# Reshaping a nanobody against a small Carnobacterium protein

Our target was the uncharacterized 9.1 kDa protein encoded in the BM1 immunity protein 3' region of Carnobacterium maltaromaticum. The site was a largely helical surface, mixing hydrophobic and polar side chains, with a loop at the end of the chain.

Target sequence: MATITDLLNDLKIDLGNESLQNVLENYLEELEQANAAVPIILGRMNIDISTAIRKDGVTLSEIQSKKLKELISISYIKYGY

Starting nanobody: EVQLVESGGGVVQPGGSLRLSCAASGFLSDDVGMSWVRQAPGKGPEWVSWINLVLDFEFYADSVKGRFTISRDNSKNTLYLQMNSLRPEDTALYYCARDGSDRYGRYFEYSSQGTLVTVSS

Computed backbone of the complex, before any changes:
């Protein structure tokens, strides 16, 4: 939880895209409420992040790309598909 | 609906190579990624590799890192798994899978058939 929250906060601070920033903020709020299982929240977040990047043609810096890859990997590595 | 058909399995000696293919019909508009998953006889499913369809991020299980490479050909709507330096423990039925999420949870949908890889001397 804390590592996920740290990555989300770092990513939203560095982004120049308003739509993607709003996605990250909404999922930060949902994670803090903890009403759904973390893998469920992360799965929805990954789709919405990917959709916003494709829709707006977002270009990520190397640092942003590494942080995003780490965030996405948590859902696959930690939860054991 | 996306349908997945995999191929490329066979019998190969240890140290050999195979390339698996997974042809996807339809569009992956809600999918985040695609995976290769394998199931050895008498064992549960083991995740092998994953690719993000938007960002082209690639992930591998530690057991195959450095030996297997996931890739895709967008013009052919096809996912590949290049398997090098094969070992007997890689013997399994290999499935490709679409990986996504909706408001009810995360899902993982396999192809129905699988393609058999046998590594044996």
């Amino acid at each position: 939880m804390a590592t996920i929250t740290d990555l989300l906060n770092d990513l939203k601070i560095d982004l120049g895209n308003e739509s993607l920033q709003n996605v990250l903020e909404n999922y930060l709020e949902e994670l803090e409420q903890a009403n759904a299982a973390v893998p469920i929240i992360l799965g929805r977040m990954n789709i919405d992040i990917s959709t916003a990047i494709r829709k707006d043609g977002v270009t990520l810096s190397e640092i942003q790309s590494k942080k995003l890859k780490e965030l996405i990997s948590i859902s696959y590595i930690k939860y054991g598909y | 609906e996306v349908q997945l058909v995999e191929s490329g399995g066979g019998v190969v000696q240890p140290g050999g190579s195979l390339r698996l293919s997974c042809a996807a019909s339809g569009f992956l508009s809600d999918d985040v990624g695609m995976s290769w998953v394998r199931q050895a006889p008498g064992k549960g499913p083991e995740w092998v590799s994953w690719i993000n369809l938007v960002l082209d991020f690639e992930f591998y299980a530690d057991s195959v890192k450095g030996r297997f490479t996931i890739s895709r050909d967008n013009s052919k709507n096809t996912l590949y798994l290049q398997m090098n330096s094969l070992r007997p423990e890689d013997t399994a039925l290999y499935y490709c899978a679409r990986d996504g999420s909706d408001r009810y949870g995360r899902y993982f949908e396999y192809s129905s058939q699988g393609t058999l890889v046998t590594v044996s001397s």

Numbering runs sequentially along each chain, without an antibody scheme. Every structure and binding change here came from a computer prediction, and none was measured. Each candidate was built on, and compared with, the current lead, the best design up to that point.

## D99I + S101L

Let's begin in the nanobody's third binding loop, CDR3, where D99I + S101L was predicted to bind worse. Asp99 had hydrogen-bonded to target Tyr76, and Ser101 to the backbone of target Gly43 and Arg44. Hydrocarbon side chains cannot make those bonds, which may explain the loss, but the new pose was uncertain and neither substitution could be blamed alone.

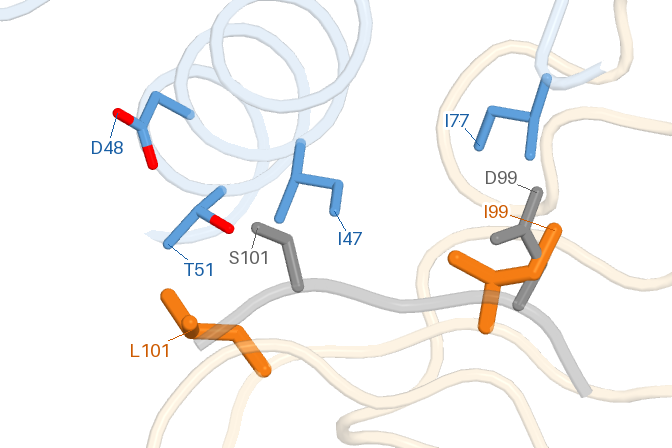
D99I + S101L near target Ile47, Asp48, Thr51 and Ile77, with the old binder overlaid on the new pose (old side chains gray, new orange, target blue). These views use one predicted model apiece and draw its polar contacts as dashes; the description keeps to bonds found in a majority of the models.

## F57V

F57V, in CDR2, had a negative predicted effect. Phe57 had rested against target Leu68, Lys69 and Ile72. Valine was probably too short to cover that patch, although this candidate could not be placed reliably.

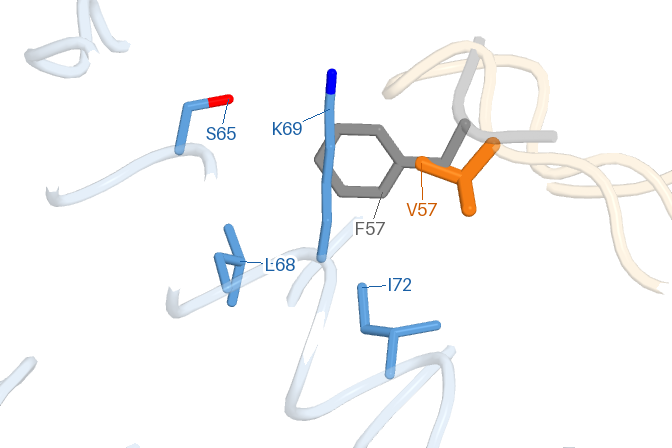
F57V beside target Ser65, Leu68, Lys69 and Ile72.

## Y104W

Back in CDR3, Y104W left predicted binding about the same. Tyr104 had only grazed target Ile40, and tryptophan found no lasting partner. Some contacts changed elsewhere, but the larger ring apparently had nothing to add.

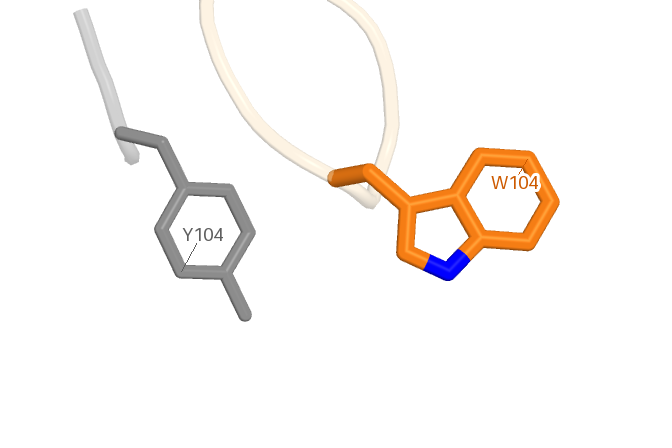
Y104W, with the old binder overlaid on the new pose and no target residue near enough to draw.

## L55M

L55M, in CDR2, was also predicted to be neutral. Leu55 had touched target Ile53 and Leu68. Methionine is similarly hydrophobic and might have filled that role, but its pose was too uncertain to tell. The starting design remained the current lead.

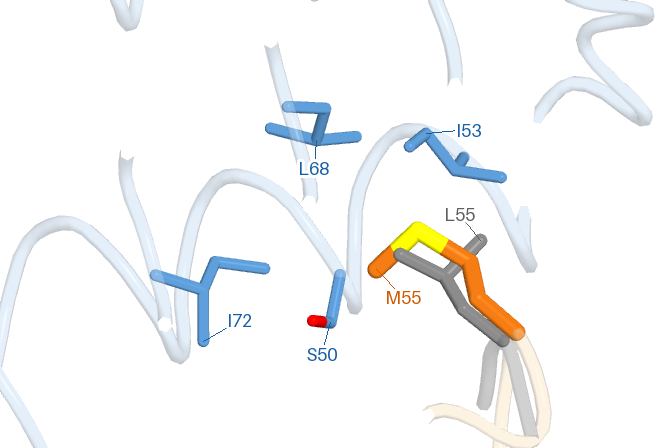
L55M among target Ser50, Ile53, Leu68 and Ile72.

## D31W

In CDR1, D31W was predicted to bind better and became the current lead. Asp31 had lacked a stable contact, whereas Trp31 and its neighbor Asp30 both hydrogen-bonded to target Arg54. Notice that these bonds used the binder's backbone. The substitution may have helped position the loop, but the contacts did not explain why tryptophan in particular would help.

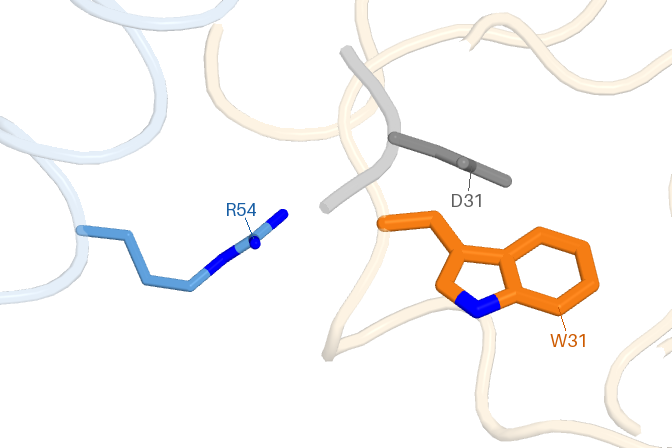
D31W and target Arg54, with the old binder overlaid on the new pose.

## R106Y

The predicted effect of R106Y, in CDR3, was positive, so it joined D31W. Arg106 had lain against target Gly43, Tyr76 and Tyr81; tyrosine instead met Ile40, Gly43 and Ile47. Glycine leaves a helix surface open, and a flat, uncharged ring plausibly suited that space between two isoleucines.

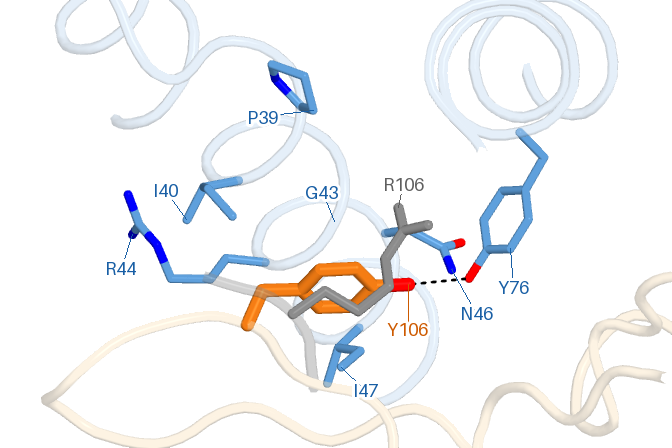
R106Y with target Ile40, Gly43, Ile47, Tyr76 and their neighbors.

## G33V + D99I

G33V + D99I, spanning CDR1 and CDR3, was predicted to bind far better, and both substitutions were carried forward. Where Gly33 had made no consistent contact, valine pressed against target Ile47. Position 99 only brushed the target, before and after.

The pose also shifted, adding hydrogen bonds from binder Ser101 to the target's Arg44 backbone and from binder Tyr106 to target Asn46. Covering hydrophobic Ile47 was a plausible source of the gain, but the credit belonged to the pair.

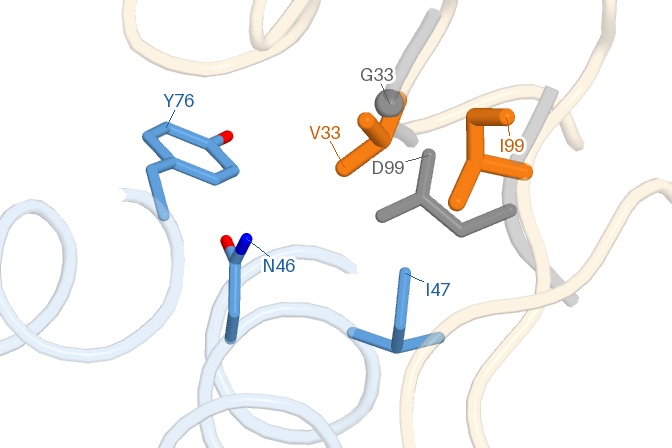
G33V + D99I beside target Asn46, Ile47 and Tyr76.

## V33Y + I99D

At the same positions, V33Y + I99D made little predicted difference and was not kept. Tyr33 reached beyond valine's partner, target Ile47, to Asn46, Ile72 and Tyr76, while Asp99 hydrogen-bonded to Tyr76. However, the pose moved, and binder Asn52 lost its bond to target Asn46. Gains and losses may have cancelled.

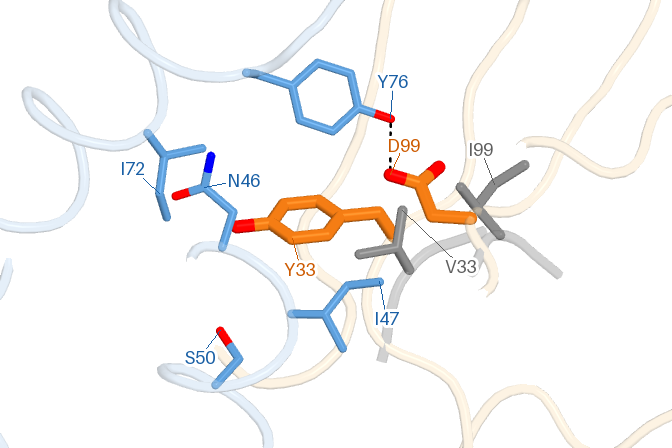
V33Y + I99D with target Asn46, Ile47, Ser50, Ile72 and Tyr76.

## S29Q

With S29Q in CDR1, predicted binding held level, and the current lead stayed. Serine and glutamine both reached target Arg54 through a backbone hydrogen bond, so the side chain probably mattered little.

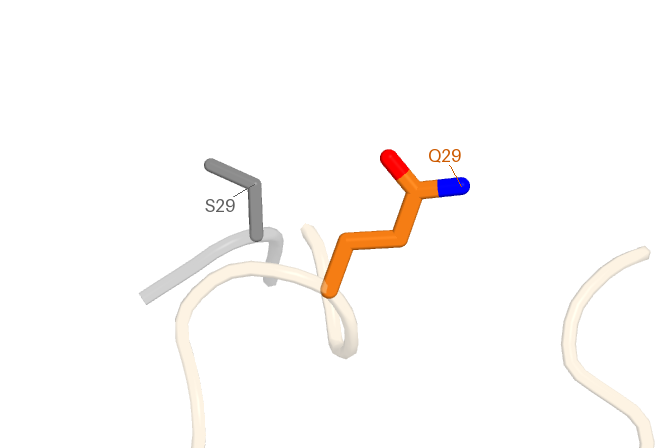
S29Q, with no target residue close enough to show.

## Y106L

Y106L, in CDR3, was predicted to bind far worse. In the current lead, Tyr106 sat against target Gly43, Ser75 and Tyr76 and hydrogen-bonded to Asn46 and Ser75. Leucine kept Gly43 and picked up target Tyr79, but lost both bonds, and binder Ser101 let go of the target's Arg44 backbone. Hydrophobicity alone seemed a poor replacement for a ring carrying a hydroxyl.

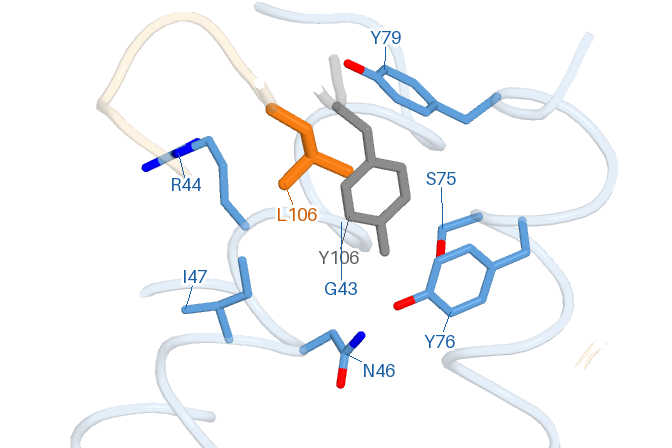
Y106L with target Gly43, Asn46, Ser75, Tyr76, Tyr79 and their neighbors.

## V32I

V32I, in CDR1, had an essentially neutral predicted effect and was set aside. Valine had contacted target Ile47, and isoleucine added Ser50 and Thr51. An extra carbon against those small polar residues presumably offered little.

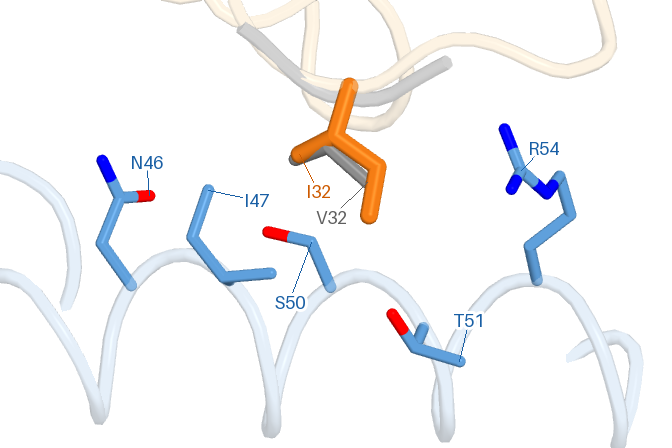
V32I near target Asn46, Ile47, Ser50, Thr51 and Arg54.

## W31T + Y106R

For W31T + Y106R, in CDR1 and CDR3, the predicted effect was negative. Thr31 preserved the backbone bond to target Arg54. Arg106 still reached target Ser75 and Tyr76, but lacked tyrosine's contacts with Gly43 and Asn46. That fitted the earlier preference for tyrosine, though Thr31 could also have contributed.

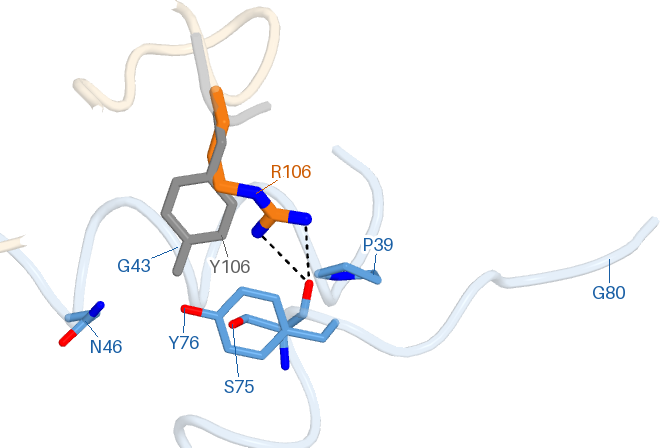
Y106R with target Pro39, Gly43, Asn46, Ser75, Tyr76 and Gly80.

## S101V

S101V, in CDR3, was predicted to bind slightly worse. Serine's hydrogen bond to the target's Arg44 backbone gave way to valine packing against Gly43, Arg44, Ile47 and Tyr79 in a shifted pose. The new contacts perhaps repaid most of what was lost.

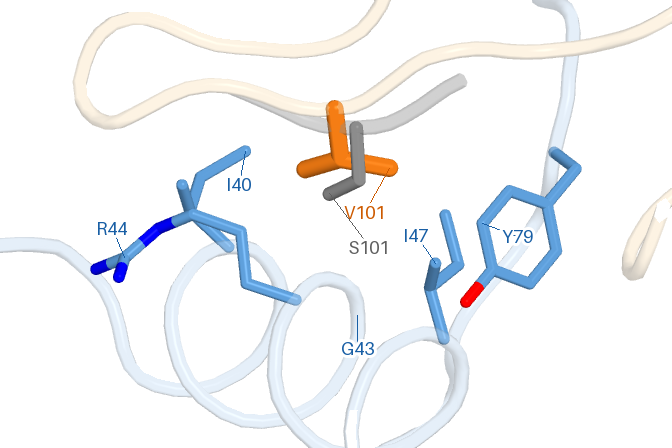
S101V among target Ile40, Gly43, Arg44, Ile47 and Tyr79.

## V32I + V33A

V32I + V33A, in CDR1, had a strongly negative predicted effect. Ile32 still met target Ile47, but Ala33 lost valine's hold on it. The pose shifted, and binder Asn52 and Ser101 lost their bonds to target Asn46 and Arg44, respectively. Because V32I alone had been neutral, shrinking residue 33 was the likely cause.

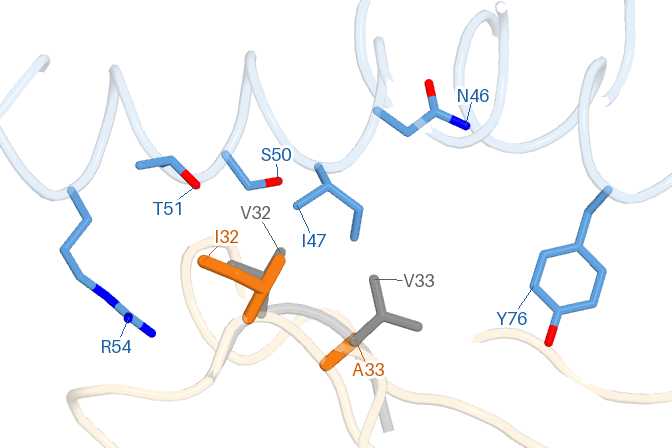
V32I + V33A near target Asn46, Ile47, Ser50, Thr51, Arg54 and Tyr76.

## D31W + G33V + D99I + R106Y

The best design overall carried these four substitutions. It was predicted to bind far better than the start, with a confidently modelled interface.

Final sequence: EVQLVESGGGVVQPGGSLRLSCAASGFLSDWVVMSWVRQAPGKGPEWVSWINLVLDFEFYADSVKGRFTISRDNSKNTLYLQMNSLRPEDTALYYCARIGSDRYGYYFEYSSQGTLVTVSS

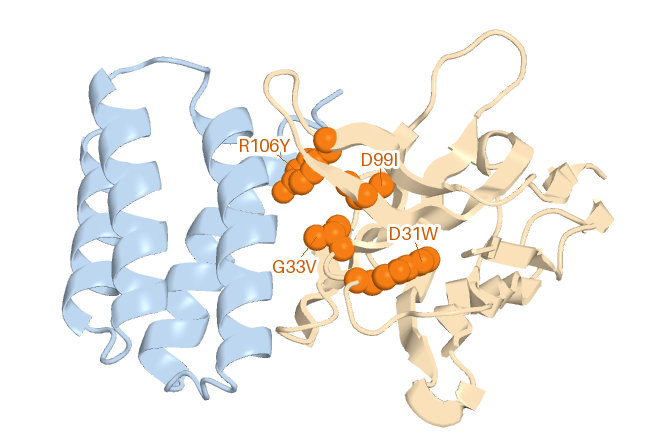
The final complex, with the target pale blue, the binder pale orange and the substituted side chains as orange spheres.

So what does this target want from a binder? The predictions favor hydrophobic cover for target Ile47 from binder positions 32 and 33, with valine sufficient at both. They favor tyrosine at binder position 106, combining packing near target Gly43 and Tyr76 with hydrogen bonds to Asn46 and Ser75, and they mildly prefer serine to valine at binder position 101.

They also favor tryptophan over aspartate at binder position 31, in a loop that offers its backbone to target Arg54. The binder's aromatic Trp50, Phe57 and Phe59 carry contacts along the target helix from Lys69 to Tyr76, while its Asn52 bonds to target Asn46 and Ser50.

The predictions argue against cutting binder residue 33 down to alanine, shortening Phe57 to valine, or trading Tyr106 for leucine or arginine. Nor do they reliably reward extra contacts, especially when an existing hydrogen bond is the price.